A binder to this site on a DSBA-like thioredoxin domain-containing protein from Thermomonosporaceae has to satisfy two kinds of chemistry at once. Exposed proline, valine and leucine side chains offer nonpolar surface to cover, but they lie beside acidic residues and backbone groups that are costly to take out of water without a polar partner. The binder here is a nanobody. All structures and effects on binding are computed rather than measured, and may not hold in experiments.

Target sequence: MAYVVYGDFNCPYSYLASLRVDELVRRGGHGVEWRAVEHDPRLPLTGSPSGAAADAWARELRDVAGLARFGEAVPDAPPPVVSNTGAAVAAYAEALTDGLADEVRRALFHAIWVDGRHVSSPYEIRRIVAELMYPRTLPDGHRYGPDLPMPVDAGRVAAGTERRFGATVSVLGGPLTVTGQRRVERWRQEWRSLTPVVPALVCPDGTLLPGLDGLARLAELLDGPPPAAAAPVNAERGLARAA

Starting nanobody: EVQLVESGGGLVQPGGSLRLSCAASGRISSIFYMAWYRQAPGKGRELVAGILSDGSTNYADSVKGRFTISRDNAKNTLYLQMNSLRPEDTAVYYCAAFVPVSAPDGIRRPAAKAYWGQGTLVTVSS

Predicted complex (target, then binder):
């Protein structure tokens, strides 16, 4: 029995939902699946400068901050460019195949809402994802991290990840796979069959909670005790195993 | 602060027709999407048809060509014309209205709160 969340990386309410999903996953007790969608496909492929709507953004971010729980950090300004999220959605869809879905979702939301990055470009998506692909420990015992230097041949460190960088959004590099493409289209069709809004929550009993109702239910789950028969939380990521 | 009242449900034979109505009242000027949802026994609530404020519509695949959604802006009433009804259309039908939670910026689709009616039962049986 799993909750399903439909969200978009350029939506600040979806960002709050993602923070809550991260905490639910960390606590265990609830199965939660994230499904990434583009809720506004009319956004230009290069994104849209946020300054044209600065007052509207300031009001929206104040409203989002008013819904924040203790420890949920909401910025007081949007990124300078509102990203088109087609590339981000594709990268997330590939991340499921690579066992990096939670990490990629977290990193992409963080890049937008904490770091103010413009992620419309597949190359920027690739840079964010590549940081997740580097192992913390190399085969020769050397470690990587934000505080450690990269060795000269870092591209060979992650065994089986020797693909070239390109215009693709695949976590491992290369073009979007057929599986990833079908996953993106399936999520889009599912979400459109439910609601025009993000975030949207589908409960295990099939109940749809669109928009703020879904966001509020995620907070309610965090306020209650976890169920006794919770599925195990996968704490190990590919990073530790590449060492 | 939106109130929705559905009407028009009932018992009908397969192949028959019904027209559902949903009267909206309260703070209705900001509604940007209205829709019909349905819930059959033991199933989740599913979208049947929706209409955006610009008049564009969307339909579930299972009802395309048989159901027509429309909105009378003067009366603030949403309609669902249901033709060629089948036993699998048996459900409680709910009207929903989506209201922005923040001022629209004209560029992005806003986050929303949904308001629901109490539902009207449609039974299709011979």
């Amino acid at each position: 029995m799993a909750y399903v969340v439909y969200g978009d990386f350029n939506c600040p309410y979806s960002y709050l939902a993602s923070l809550r999903v991260d905490e639910l996953v960390r606590r265990g007790g609830h199965g939660v699946e994230w499904r990434a969608v583009e809720h506004d496909p009319r956004l230009p492929l290069t994104g849209s400068p946020s300054g044209a709507a600065a007052d509207a953004w300031a009001r929206e971010l104040r409203d989002v901050a008013g819904l924040a729980r203790f420890g949920e950090a909401v910025p007081d300004a949007p990124p300078p460019v509102v990203s088109n999220t087609g590339a981000a959605v594709a990268a997330y869809a590939e991340a499921l195949t690579d066992g990096l879905a939670d990490e990629v979702r977290r990193a992409l939301f963080h890049a937008i809402w904490v770091d103010g990055r413009h992620v419309s470009s597949p190359y920027e998506i690739r840079r964010i994802v590549a940081e997740l692909m580097y192992p913390r420990t190399l085969p020769d015992g050397h470690r990587y991290g934000p505080d450690l230097p990269m060795p000269v041949d870092a591209g060979r460190v992650a065994a089986g990840t020797e693909r070239r960088f390109g215009a693709t959004v695949s976590v491992l590099g290369g073009p979007l796979t057929v599986t990833g493409q079908r996953r993106v289209e399936r999520w889009r069709q599912e979400w459109r069959s439910l609601t025009p809004v993000v975030p949207a929550l589908v409960c295990p009993d099939g109940t749809l909670l669109p928009g703020l109702d879904g966001l509020a239910r995620l907070a309610e789950l965090l306020d209650g005790p976890p169920p006794a028969a919770a599925a195990p939380v996968n704490a190990e990521r590919g990073l530790a195993r590449a060492a | 602060e939106v109130q929705l009242v559905e009407s028009g449900g009932g018992l009908v034979q397969p192949g028959g027709s019904l027209r559902l109505s949903c009267a909206a009242s309260g703070r209705i000027s900001s509604i940007f999407y209205m829709a019909w949802y349905r819930q059959a026994p033991g199933k989740g609530r599913e979208l049947v048809a929706g209409i955006l404020s610009d008049g564009s519509t969307n339909y579930a695949d299972s009802v395309k060509g048989r159901f027509t959604i429309s909105r009378d802006n003067a009366k603030n009433t949403l309609y669902l014309q249901m033709n060629s009804l089948r036993p699998e259309d048996t459900a409680v039908y709910y009207c929903a209205a989506f209201v922005p939670v923040s001022a629209p910026d004209g560029i992005r689709r806003p986050a929303a709160k949904a308001y629901w009616g109490q539902g009207t039962l449609v039974t299709v049986s011979s």

Numbering is sequential along each chain and follows no antibody scheme. At the start, the binder's F32 and Y33 in CDR1 and F98 in CDR3 gather around the target loop carrying P196 and V197. The rest of CDR3 reaches target Y13, E60, L212 and D213, while framework residues Y37, L47 and W116 meet target L194, L208 and P210. Each mutant is built from the best design so far and compared with it.

The first mutant, F32L, replaces the CDR1 ring that rests against target V197. Predicted binding is reduced. The leucine contacts target P196 instead, and binder L47 loses touch with target S193. The larger, flat phenylalanine probably covers this part of the loop better, and it is retained.

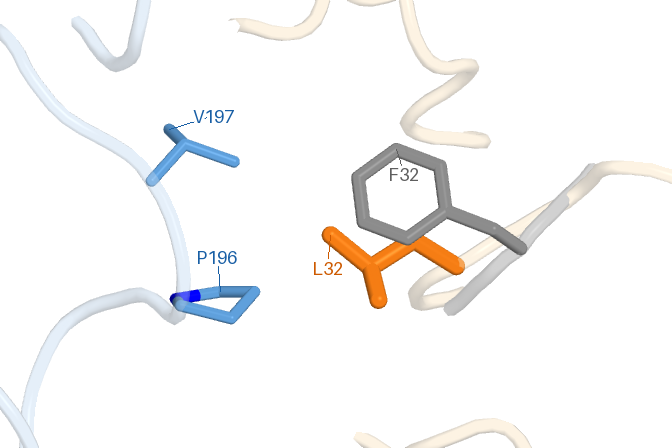
F32L beside target P196 and V197, with the old side chain in gray, the new one in orange and target residues in blue. In every panel, a dashed line is a polar contact in that particular model; the description keeps to bonds found in a majority of the models.

A114V enlarges a CDR3 alanine that only grazes target P210 and D213. The mutation is expected to help and is carried forward. Valine sits against P210, and hydrogen bonds appear from binder S102 to target D63 and from binder W116 to target D213. The branched side chain likely fills space beside the proline that alanine leaves open.

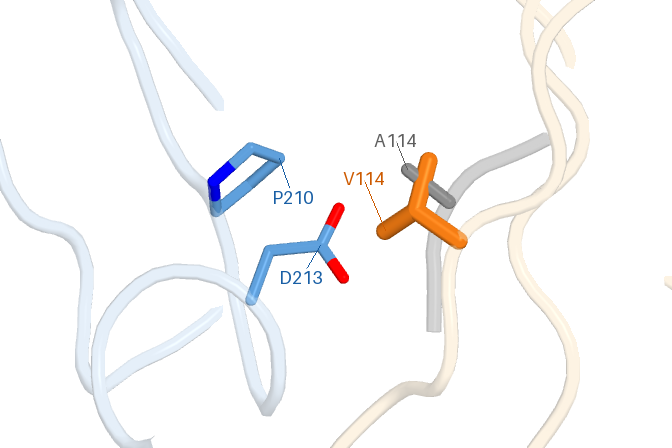
A114V with target P210 and D213.

The next mutant combines F98Y, G106D, I107L and V114A in CDR3. F98 lies against target V197 and P210, and V114 against P210, while G106 and I107 skim the surface around target R42. Together the mutations are expected to hurt. Y98 gains a hydrogen bond to target T195, but D106 and L107 find no lasting partner and A114 largely gives up P210. Those losses may outweigh the new bond, although the individual effects cannot be separated.

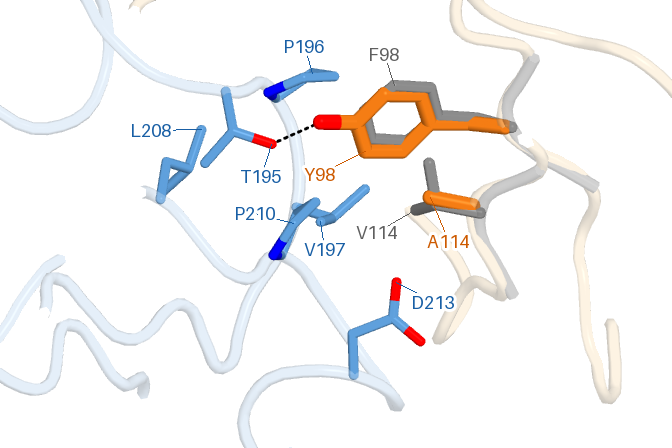
F98Y and V114A with target T195, P196, V197 and P210.

G106Y alone puts a large ring in place of the glycine that brushes target R42. This reduces predicted binding. Tyrosine makes no stable contact, and hydrogen bonds are lost from binder S102 to target D63 and from binder R109 to target H39 and P196. A bulky side chain with no partner seems to disturb CDR3 while offering nothing in return.

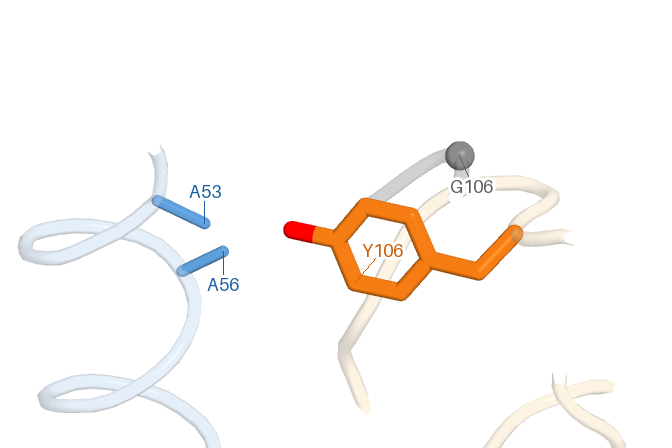
G106Y with target A53 and A56.

D105Y, G106Y, I107Q and A112L are introduced together. D105 contacts target A53, G106 and I107 lie at the edge of the interface, and A112 sits against target V197 with its backbone hydrogen-bonded to that of target L212. Predicted binding is greatly reduced. No reliable bound arrangement emerges, so contacts cannot explain the loss. Crowding at position 112 is one possibility, and G106Y is already unfavorable alone.

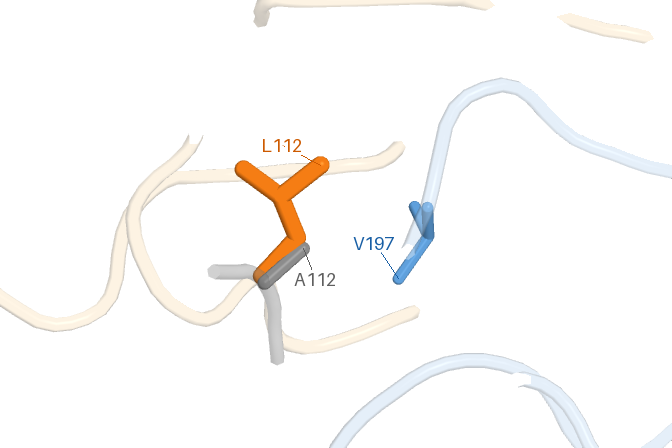
A112L with target V197.

Another CDR3 mutant carries V101L, S102N, R108V and R109Y. V101 touches target Y13 and L212, and S102 meets target E60 and D63. R108 lies along target W57 and forms a salt bridge with E60, while R109 hydrogen-bonds to target H39 and P196. The set is expected to hurt. L101 and N102 keep their predecessors' partners, but V108 disengages and Y109 only brushes H39. Losing the arginine interactions on an acidic surface is the likely cost.

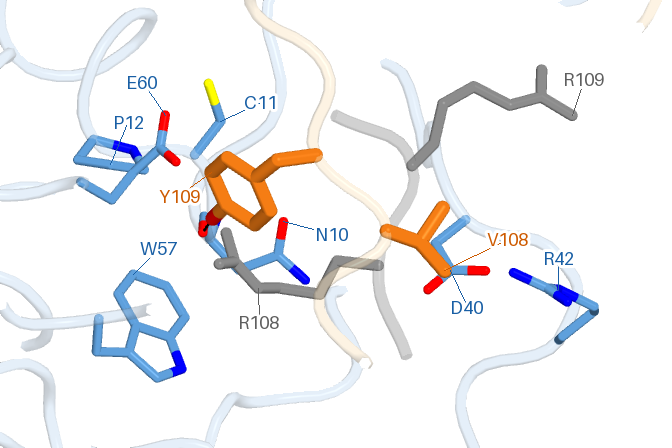
R108V and R109Y with target residues including D40, W57 and E60.

Y33F and F98Y remove a hydroxyl from the CDR1 ring on target P196 and add one to the CDR3 ring on target V197 and P210. Predicted binding is improved, and both join V114 in the best design so far. F33 still covers P196, while Y98 contacts all three residues and hydrogen-bonds to target T195. Binder K113 also forms a salt bridge with target D213. The hydroxyl is plausibly better used at position 98, though neither mutation is tested alone.

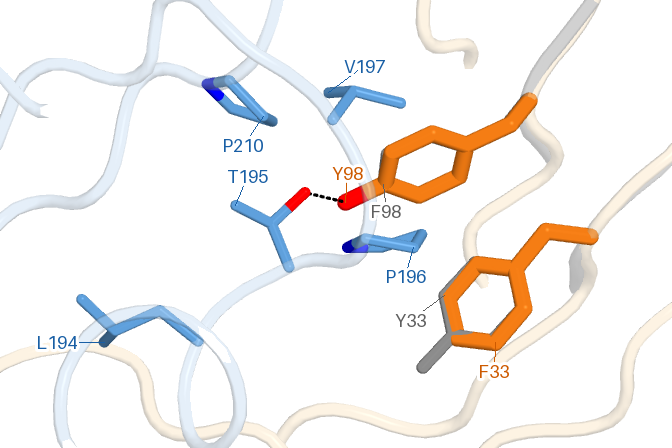
Y33F and F98Y with target T195, P196, V197 and P210.

I107F and R109F alter two CDR3 residues: I107, whose backbone now hydrogen-bonds to target R42, and R109, which leans on target H39 and bonds to the backbone of target P196. The pair lowers predicted binding. F107 makes only glancing contact, and F109 keeps H39 without the bond to P196. The added nonpolar surface apparently fails to repay the lost hydrogen bonds.

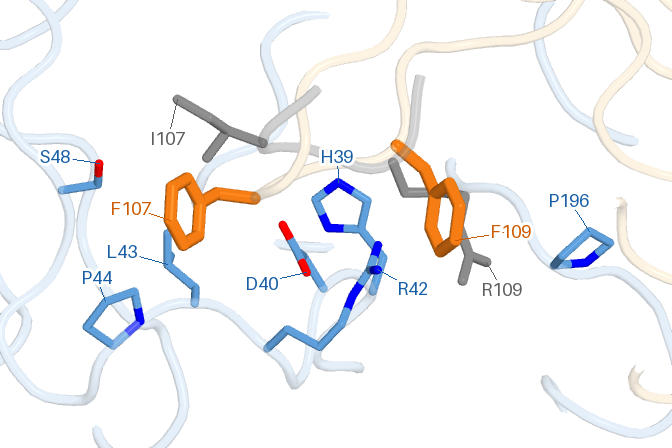
I107F and R109F with target H39, D40, R42 and P196.

Y98S and R108F replace the tyrosine spanning target T195, P196, V197 and P210 and the arginine on target W57 and E60. This mutant is expected to hurt binding severely. F108 retains W57 but cannot form the salt bridge, and S98 scarcely reaches V197. Removing a central ring probably leaves the nonpolar patch uncovered, and the lost charge may add to the damage.

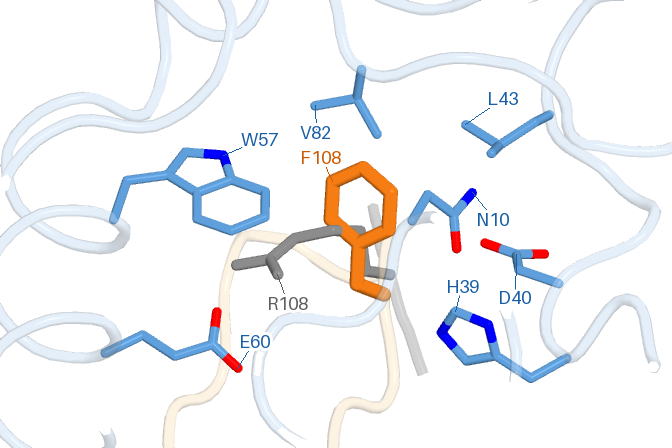
R108F with target residues including H39, W57 and E60.

In the V101I and D105P mutant, the residues replaced are a valine against target Y13 and L212 and an aspartate now only loosely touching target A53 and A56. Predicted binding is reduced. I101 keeps the same partners and P105 settles against target A56 and W57, so the contacts do not account for the result. Proline may restrict the CDR3 backbone unfavorably.

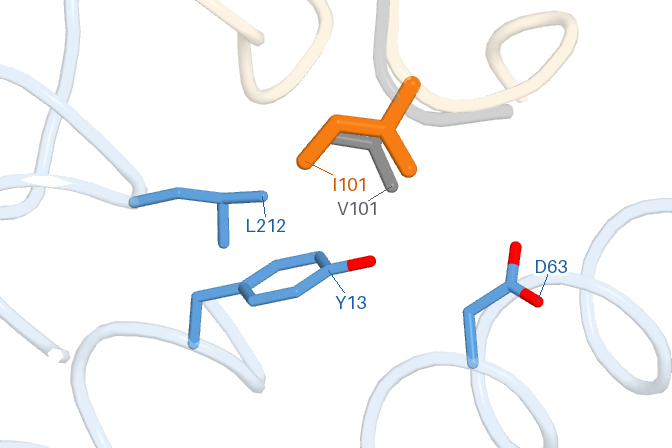
V101I with target Y13, D63 and L212.

L52F in CDR2 comes next, with G106R, P110R and A111G in CDR3. L52 has no consistent partner, G106 and P110 lightly touch target R42 and V197 respectively, and A111 rests on target Y13. The combination is expected to help, and all four mutations are kept. F52 joins the rings around target P196, and R106 forms a salt bridge with target D40. R110 extends among target C11, Y13, H39 and V198, hydrogen-bonding to H39 and pairing with target E60. Binder R109 gains a backbone hydrogen bond to V198, while binder R108 leaves target W57. Arginine likely suits position 110 because its long chain can lie against nonpolar groups while its tip reaches an acid. G111 touches little and may make room, but no single mutation can take the credit.

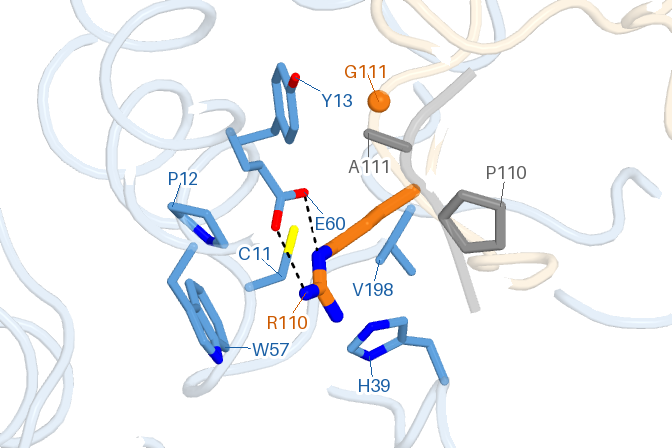
P110R and A111G with target C11, Y13, H39, E60 and V198.

F32L, R106H, R110L and G111A change the ring on target V197, the arginines paired with target D40 and E60, and the glycine near target Y13. Predicted binding is sharply reduced. L32 and H106 hold no steady contact, and L110 touches Y13 and E60 without a complementary charge. A111 gains packing and a backbone hydrogen bond to target V198, which apparently cannot offset the lost salt bridges and ring.

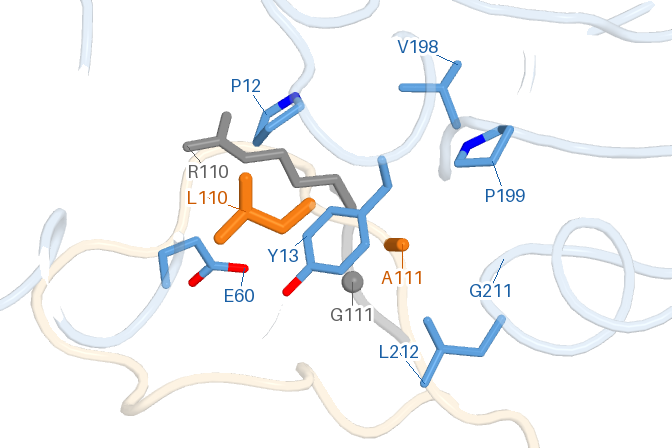
R110L and G111A with target Y13, E60, V198 and L212.

Y98I, R109M, G111F and A112I all fall in CDR3. Y98 covers the target loop around P196, the backbones of R109 and A112 bond to target V198 and L212 respectively, and G111 skims those same residues. The mutations are expected to hurt considerably. The nanobody cannot be placed with confidence, so there are no new contacts to interpret. Extra bulk where the backbones approach closely, or loss of the tyrosine, could be responsible.

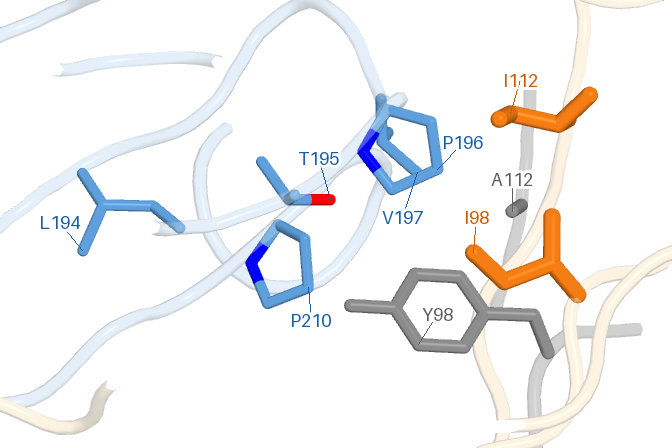
Y98I and A112I with target T195, P196, V197 and P210.

R108S and A112V replace an arginine that now only grazes target A56 and E60 and the alanine bonded to the backbone of target L212. Predicted binding is essentially unchanged, and neither is adopted. S108 has no regular partner, while V112 keeps the backbone bond and touches target V197; binder R110 loses contact with target V198. R108 seems dispensable once R110 pairs with E60, and position 112 appears to tolerate modest growth.

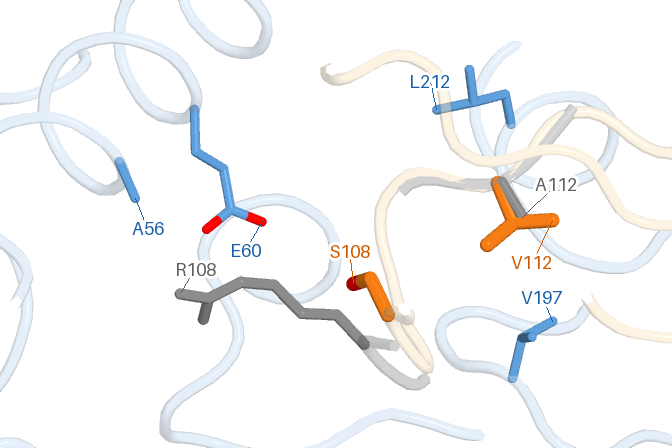
R108S and A112V with target A56, E60, V197 and L212.

V101I and V114A modify one valine now against target D63 and L212 and another against target P210. The pair is expected to make little difference, so the best design so far stands. I101 keeps the same contacts, A114 mostly withdraws from P210, and binder R110 again loses target V198. Either V114 matters less in this background or the isoleucine compensates for it.

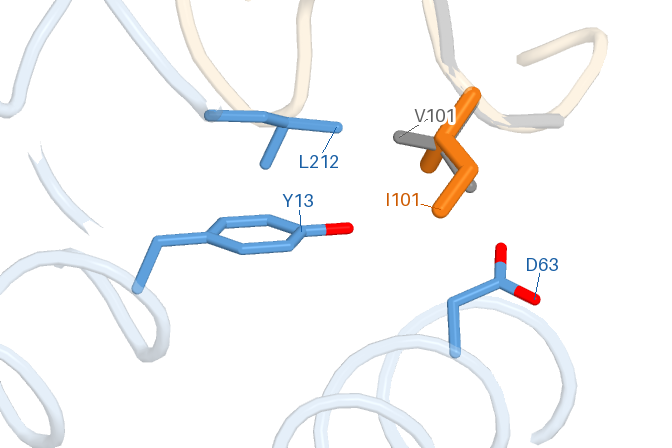
V101I beside target Y13, D63 and L212.

Y98T, R109V, R110E and G111L replace the ring over target P196 and V197, the arginine bonded to target V198, the arginine paired with target E60, and the adjacent glycine. A large reduction in predicted binding follows. The nanobody shifts on the target, T98 hardly reaches V197, and V109 bonds to target H39 in place of V198. E110 brings a negative charge close to E60. Repulsion and the missing ring probably outweigh the contacts L111 makes with target Y13 and L212.

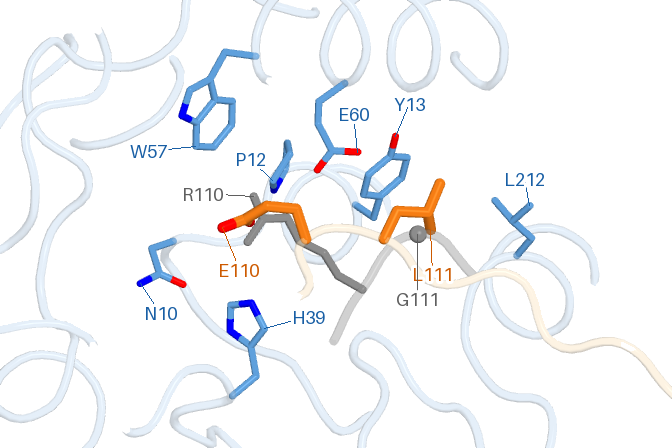
R110E and G111L with target Y13, H39, E60 and L212.

The best design overall carries Y33F, L52F, F98Y, G106R, P110R, A111G and A114V. Its predicted binding is greatly improved over the start, and its interface is modelled with confidence.

Final nanobody: EVQLVESGGGLVQPGGSLRLSCAASGRISSIFFMAWYRQAPGKGRELVAGIFSDGSTNYADSVKGRFTISRDNAKNTLYLQMNSLRPEDTAVYYCAAYVPVSAPDRIRRRGAKVYWGQGTLVTVSS

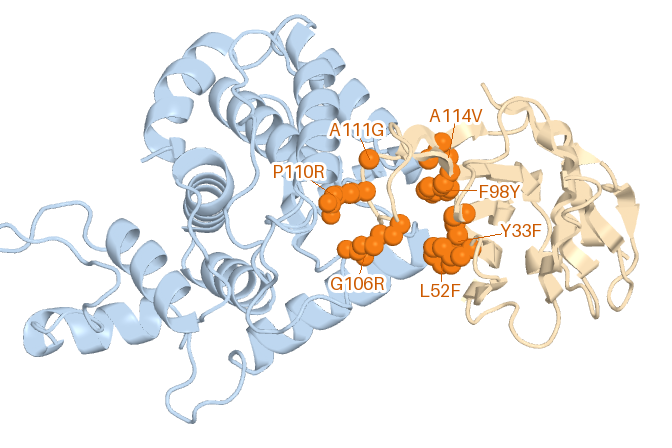
The final complex, with the target in pale blue, the binder in pale orange and side chains that differ from the start as orange spheres.

The predictions favor a binder that surrounds target P196 and V197 with aromatic rings: phenylalanine at binder positions 32, 33 and 52, and tyrosine at 98, where the hydroxyl reaches target T195. Medium-sized nonpolar residues suit binder positions 101 and 114, beside target L212 and P210, although the benefit of V114 may depend on context. Framework Y37, L47 and W116 extend this surface but are not varied.

On the acidic side, the predictions favor arginine at binder positions 106 and 110, facing target D40 and E60, with binder S102 and K113 serving target D63 and D213. They also favor keeping the backbones of binder R109 and A112 bonded to target V198 and L212, with small side chains at 111 and 112. The changes they disfavor, mostly on evidence from combined mutations, are removing the ring at 32 or 98, adding unpartnered bulk at 106, replacing engaged arginines with nonpolar residues, and placing an acid next to target E60.